Editing a nanobody against ribonuclease VapC

Target, ribonuclease VapC from Synechococcales: MSLPLALDTNVLVRLLTNDDPEQAERAAHLIDGSSACFVPITVTLELEWVLRGAYRLSPEVVIRAFEGLMAIPQVHLEHDDQVLNALEWHRHGLDFADSLHLARSEGCRALISFDRSLARCAAGLGLTPAVEEP

Starting nanobody (numbered sequentially, not by an antibody scheme): QVQLVESGGGLVQAGGSLRLSCAASGSISNIFRMGWYRQAPGKQRELVAVIIAGTQKIYADSVEGRSTISSDNAKNTVYLQLSSLKPEDTAVYYCNALVFSSSGKRPLRNYWGQGTQVTVSS

The two are predicted to dock like this:
Amino acid sequence: MSLPLALDTNVLVRLLTNDDPEQAERAAHLIDGSSACFVPITVTLELEWVLRGAYRLSPEVVIRAFEGLMAIPQVHLEHDDQVLNALEWHRHGLDFADSLHLARSEGCRALISFDRSLARCAAGLGLTPAVEEP
Amino acid sequence: QVQLVESGGGLVQAGGSLRLSCAASGSISNIFRMGWYRQAPGKQRELVAVIIAGTQKIYADSVEGRSTISSDNAKNTVYLQLSSLKPEDTAVYYCNALVFSSSGKRPLRNYWGQGTQVTVSS
Repeated sequence: MSLPLALDTNVLVRLLTNDDPEQAERAAHLIDGSSACFVPITVTLELEWVLRGAYRLSPEVVIRAFEGLMAIPQVHLEHDDQVLNALEWHRHGLDFADSLHLARSEGCRALISFDRSLARCAAGLGLTPAVEEP
Repeated sequence: QVQLVESGGGLVQAGGSLRLSCAASGSISNIFRMGWYRQAPGKQRELVAVIIAGTQKIYADSVEGRSTISSDNAKNTVYLQLSSLKPEDTAVYYCNALVFSSSGKRPLRNYWGQGTQVTVSS
């Protein structure tokens, strides 16, 4: 069993958007031919930011993109259980980055933030840990 | 497997219009995006227009205002209406689809059609 390949954000962007068809095809062939591919959590965060900011994709479309990637048997997202939670919270209106920060704060007493909207939304959804102002 | 079949290409005079169709068939659940790309001789294949998740449309700058992409999701078909055609629009136009699949040996497939020639005469 060989070591997994780590996938950078631009590889996933090419695959999902096909804005560079030659690179997109190379990305697809690489993934299909690999036994295991790994997506670092920092790449997961950046991917959403790029798809939303540069490609103006809606939350619904971004969530479907992540669901598609996570359905690929050889593709493993770092802390995929927390990513799934973050995607679900994003579906309910939380910003993805905020959702991922909160999911990654599992085991902490609280996530400290000045963002009152985040605190209210997280409380309304019953999420843990609590989001608190300093 | 998925097959993409383009139609509607041909010879048209500058200023004219053309409607291209691309029908997807086969194991077509979970099409994530469908769209049109073109390649002129000696050039790289470039985006023309794409529909992502059946809802969001993206157009290349070179065709914005002169093109409309649409879909009939029940028929897994995407259409490209091109108007105000120019000689520089001459190219082979390719349909592309990205399909997610939760089963089978190749769960991620980026499919290309065979292409349809569009020639714009002056």

All structures and binding outcomes here were predicted by computation, and none was measured.

Step 1. With F to M at position 32 in CDR1 and Q to M at position 56 in CDR2, the binder was predicted to hold the target far less firmly. Binder F32 had rested on target L16, V61, R64 and A65, and binder Q56 had hydrogen-bonded to target R56 and S58. The variant could not be placed reliably, so neither edit could be singled out. The starting sequence remained the working design.

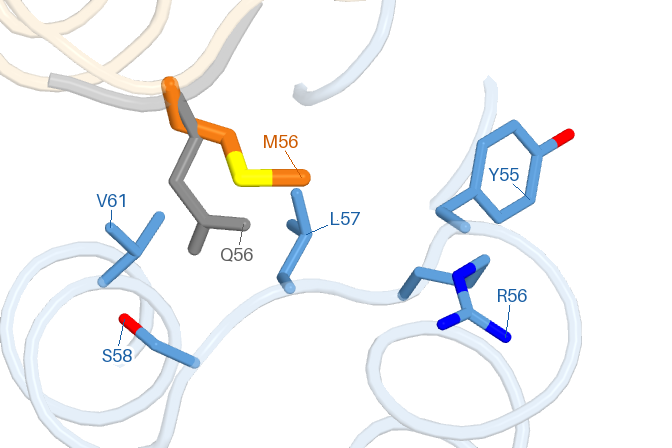
Q to M at position 56, overlaid on the earlier pose, with the old side chain gray, the new one orange and target Y55, R56, L57, S58 and V61 blue. Throughout, dashed lines are the polar contacts of just the one model drawn; only those that persist from model to model count as bonds in the text.

Step 2. Next to the working design, the variant with Q to D at position 56 was predicted to bind better. Aspartate kept the hydrogen bonds to the backbone and side chain of target S58 but lost the one to target R56. Nearby, binder I58 gained contact with target Y55. A short, charged acceptor may have suited this target loop better. The edit was kept.

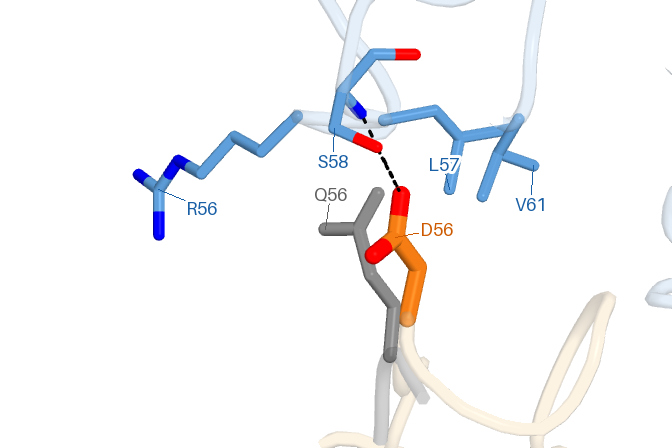
Q to D at position 56, with target R56, L57, S58 and V61.

Step 3. Against the working design, N to Y at position 96 in CDR3 lost heavily on predicted binding. Asparagine had hydrogen-bonded to target N18, whereas tyrosine only leaned against it, and binder R33 lost its bond to the target L15 backbone. The ring probably crowded a small polar site. N96 stayed.

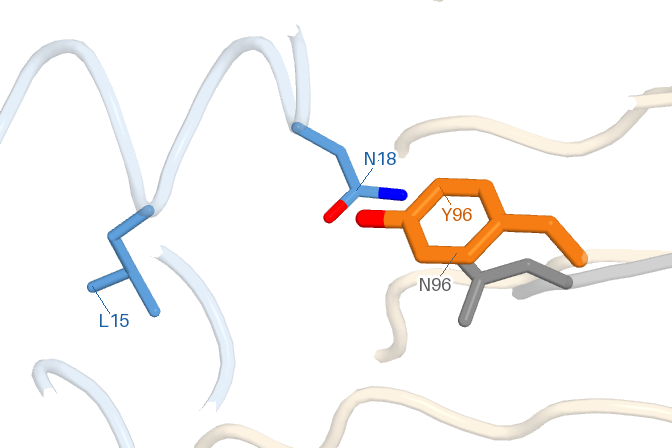
N to Y at position 96, with target L15 and N18.

Step 4. The binder bearing I to Y at position 58 in CDR2 was predicted to underperform the working design. Isoleucine had touched target T17 and Y55, while tyrosine reached only Y55, suggesting that the branched side chain fitted better. The edit was dropped.

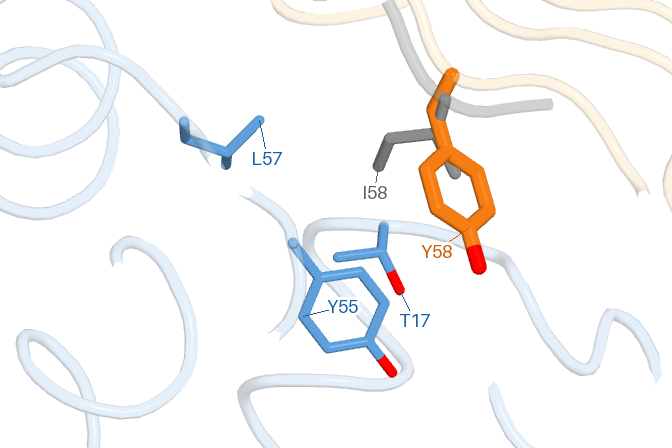
I to Y at position 58, with target T17, Y55 and L57.

Step 5. With F to L at position 32 and L to R at position 108 in CDR3, the binder's modelled hold was much weaker. The edits removed the CDR1 ring and a leucine that had lain against target L15, A28 and I72. No dependable pose emerged to show which mattered more, and both were discarded.

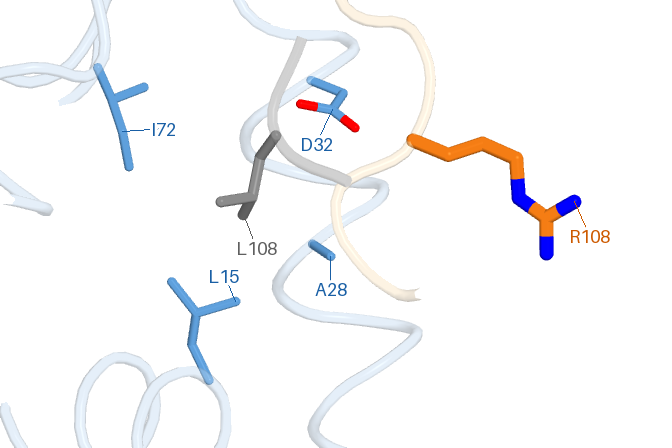
L to R at position 108, overlaid on the earlier pose, with target L15, A28, D32 and I72.

Step 6. Compared with the working design, the variant with S to T at position 102 and G to L at position 104, both in CDR3, was expected to bind better. Leucine settled against target P73, which glycine had only grazed. Threonine brushed target A71 and P73, where serine had made no lasting contact. This step did not separate their contributions, and both were carried forward.

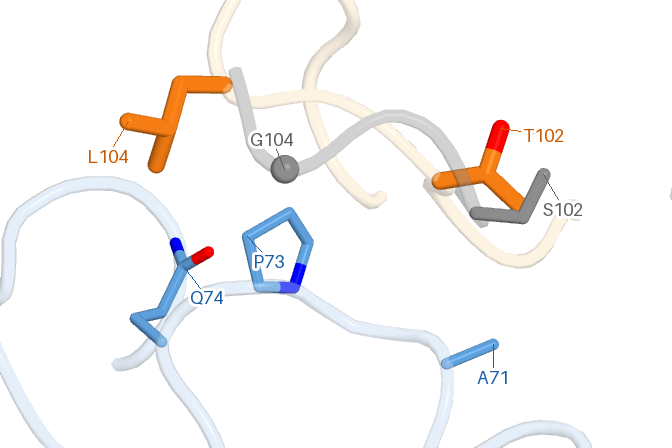
S to T at position 102 and G to L at position 104, with the old binder overlaid on the new pose beside target A71, P73 and Q74.

Step 7. Against the working design, L to R at position 108 alone lost by a wide margin on computed binding. Leucine's packing with target L15, A28 and I72 disappeared, as did its backbone hydrogen bond to target D32. Arginine hardly reached D32, so in this setting it apparently gave up a hydrophobic contact without finding partners for its charge. L108 stayed.

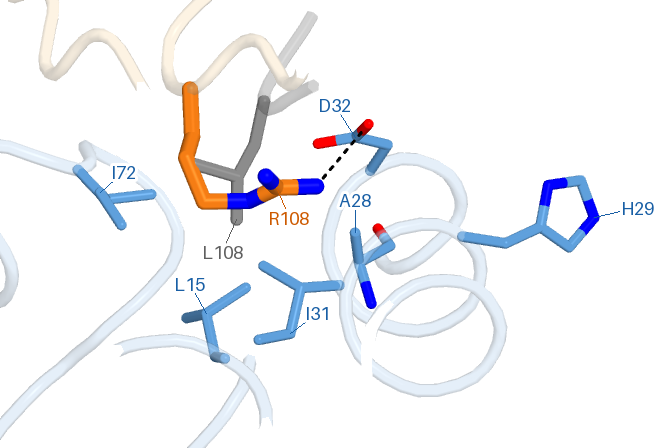
L to R at position 108, with target L15, A28, I31, D32 and I72.

Step 8. The binder bearing L to W at position 98 in CDR3 and L to R at position 108 fell far below the working design in the prediction. Both leucines had contacted target L15. Without a trustworthy pose, the effect of tryptophan's bulk could not be judged, and neither edit was kept.

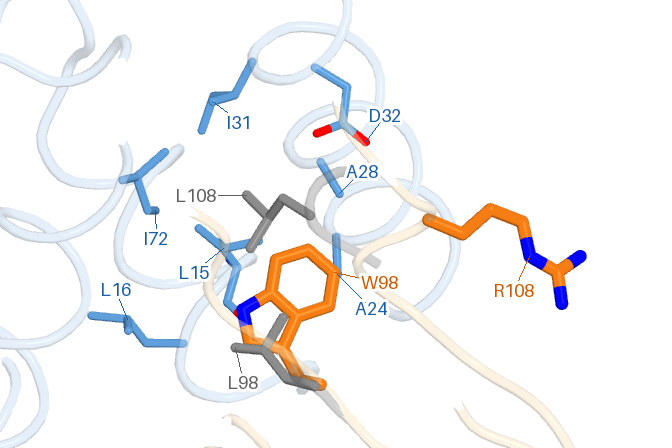
L to W at position 98 and L to R at position 108, overlaid on the earlier pose, with target L15, L16, A28, D32 and I72.

Step 9. With R to Q at position 33 in CDR1, the binder was predicted to hold the target more firmly. Arginine had hydrogen-bonded to the backbone of target L15 and L16, and glutamine bonded to that of L16 and T17. A few packing contacts were lost, but binder R106 gained a salt bridge with target D32, and binder N110 a hydrogen bond to target N18. The smaller, neutral side chain may have let CDR3 settle differently. The edit was kept.

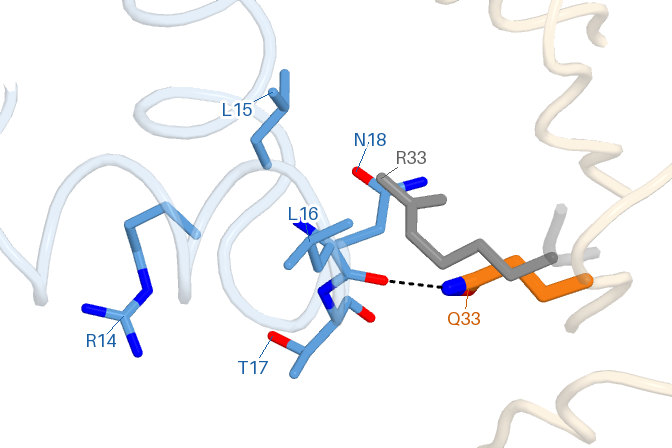
R to Q at position 33, with target R14 through N18.

Step 10. Next to the working design, the variant with F to H at position 32 was predicted to bind far worse. Histidine made a hydrogen bond to the target L16 backbone but lost phenylalanine's packing with target L16, R64 and A65. One polar bond seemed a poor exchange for that nonpolar coverage, and F32 stayed.

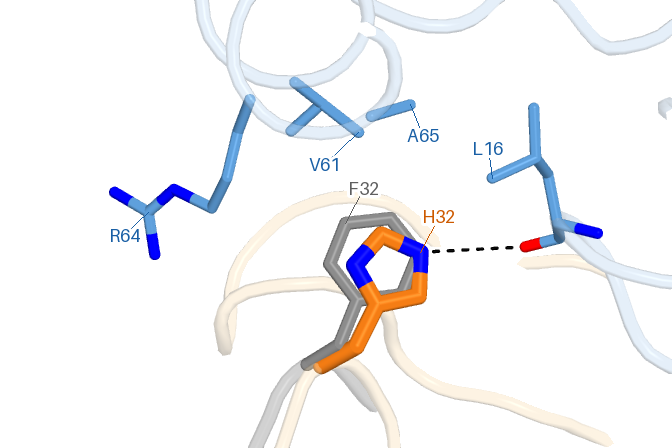
F to H at position 32, with target L16, V61, R64 and A65.

Step 11. Against the working design, the reversion of D to Q at position 56 lost badly on predicted binding. Glutamine regained its bond to the target R56 backbone, yet binder I58 lost touch with target T17 and L57, and the salt bridge from binder R106 to target D32 broke. The local bonds did not explain the result, though those wider losses might have. D56 stayed.

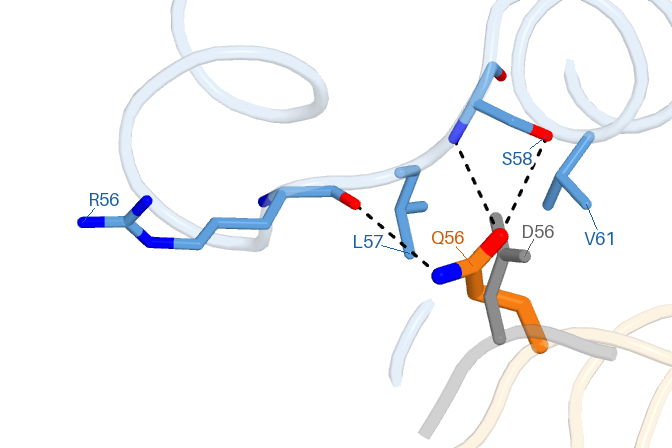
D to Q at position 56, with target R56, L57, S58 and V61.

Step 12. The binder bearing D to L at position 56 was computed to perform far worse than the working design. No reliable pose was found. Leucine is close to aspartate in size but cannot form its side-chain hydrogen bonds to target S58, a plausible cause of the loss. The edit was dropped.

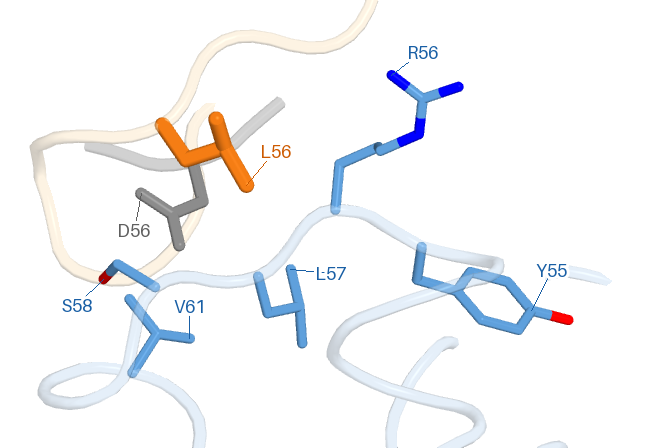
D to L at position 56, with target Y55, R56, L57, S58 and V61.

Step 13. With A to P at position 53 in CDR2, the binder was expected to hold the target much less firmly. Alanine had only skimmed target V61 and R64, and the variant had no convincing placement, so contacts explained little. Proline may have distorted the loop. A53 stayed.

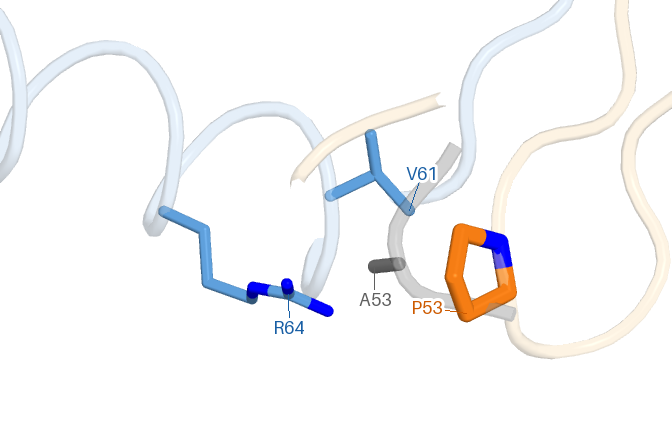
A to P at position 53, with target V61 and R64.

Step 14. Beside the working design, the variant with P to I at position 107 in CDR3 was predicted to bind worse. Proline had lain against target I72 and P73, while isoleucine kept only I72. That reduced contact may have been the cost, and the edit was discarded.

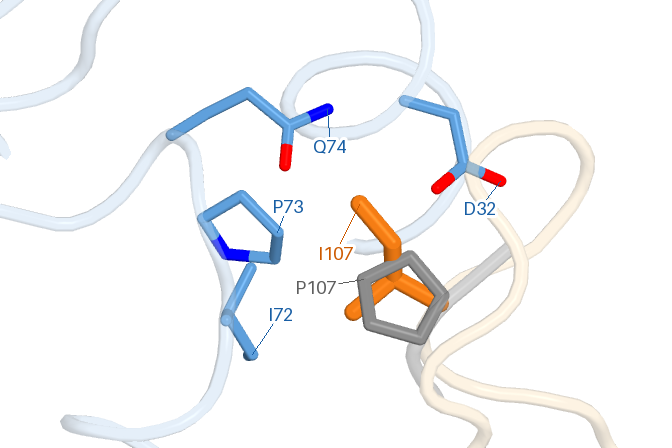
P to I at position 107, with target D32, I72, P73 and Q74.

Step 15. Against the working design, N to Q at position 30 in CDR1 with P to F at position 107 roughly tied on predicted binding. Neither residue at position 30 engaged the target steadily. Phenylalanine covered target I72 and P73 and added Q74, without a net gain for the pair. Neither edit was kept.

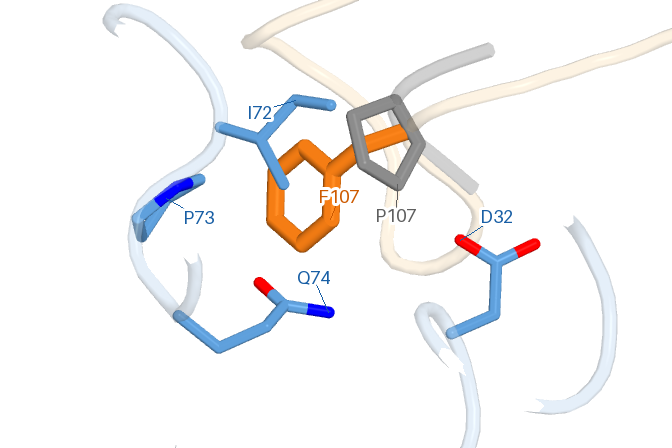
P to F at position 107, with target D32, I72, P73 and Q74.

Step 16. The binder bearing L to G at position 104 was predicted to perform much like the working design. Contact with target P73 became faint, so the leucine introduced in step 6 seemed to contribute little in this background. The working design retained L104.

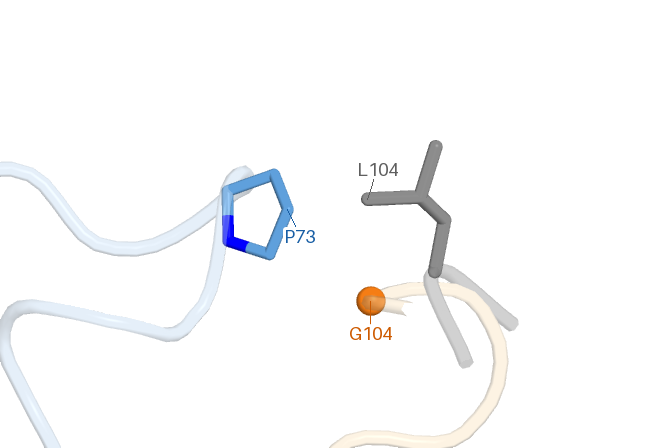
L to G at position 104, with target P73.

Step 17. With P to S at position 107 and L to R at position 108, the binder was predicted to hold the target more firmly. Serine stayed against target I72 and hydrogen-bonded to target D32 through both backbone and side chain, while binder R106 lost its salt bridge there. Where leucine had touched target L15 and I72, arginine lay along target L15, A24 and A28, bonded to N18 and the L15 backbone, and formed a salt bridge with E25. Replacing proline may have freed the loop to seat arginine as it had not in step 7. However, binder position 33 had also changed since then, and serine was never tried alone. Both edits were kept.

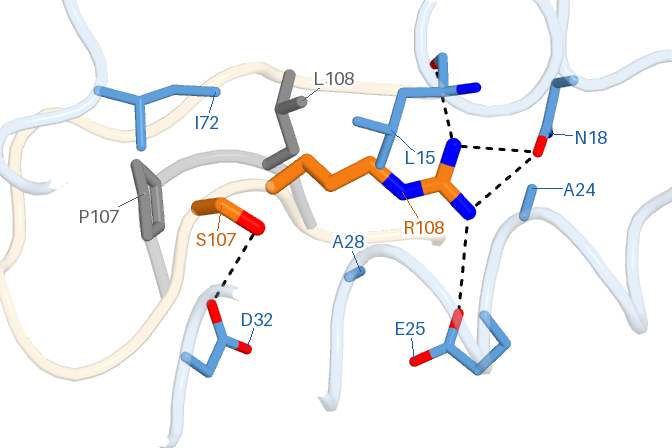
P to S at position 107 and L to R at position 108, with target L15, N18, A24, E25, A28, D32 and I72.

The best design came from step 17 and was predicted to bind far better than the start, with a confidently modelled interface. It carried the new residues Q33, D56, T102, L104, S107 and R108.

Final sequence: QVQLVESGGGLVQAGGSLRLSCAASGSISNIFQMGWYRQAPGKQRELVAVIIAGTDKIYADSVEGRSTISSDNAKNTVYLQLSSLKPEDTAVYYCNALVFSTSLKRSRRNYWGQGTQVTVSS

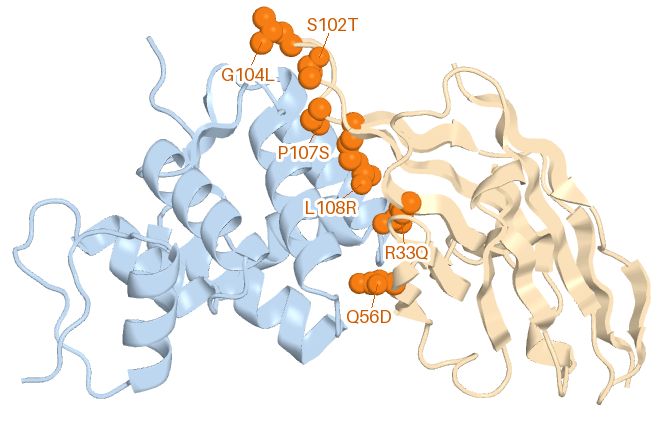
The whole final complex, with the target pale blue, the binder pale orange and side chains that differ from the start as orange spheres.

The predictions favored a binder with a nonpolar ring, F32, against target R64 and A65, and a neutral amide, Q33, bonding to the backbone of target L16 and T17. In CDR2 they favored a short acceptor, D56, at target S58, flanked by branched I52 and I58 against target L57. Target N18 drew hydrogen bonds from binder Y37, R108 and N110. In CDR3, S107 and R108 were favored as a pair, reaching the acidic target residues D32 and E25, while the side chain at binder position 104 appeared to matter little.

The predictions disfavored histidine at binder position 32, glutamine or leucine in place of D56, proline at 53, tyrosine at 58 or 96, and isoleucine at 107. Every variant that placed arginine at 108 while keeping binder P107 and R33 also fared poorly, so that charge appeared useful only where its surroundings let it reach its partners.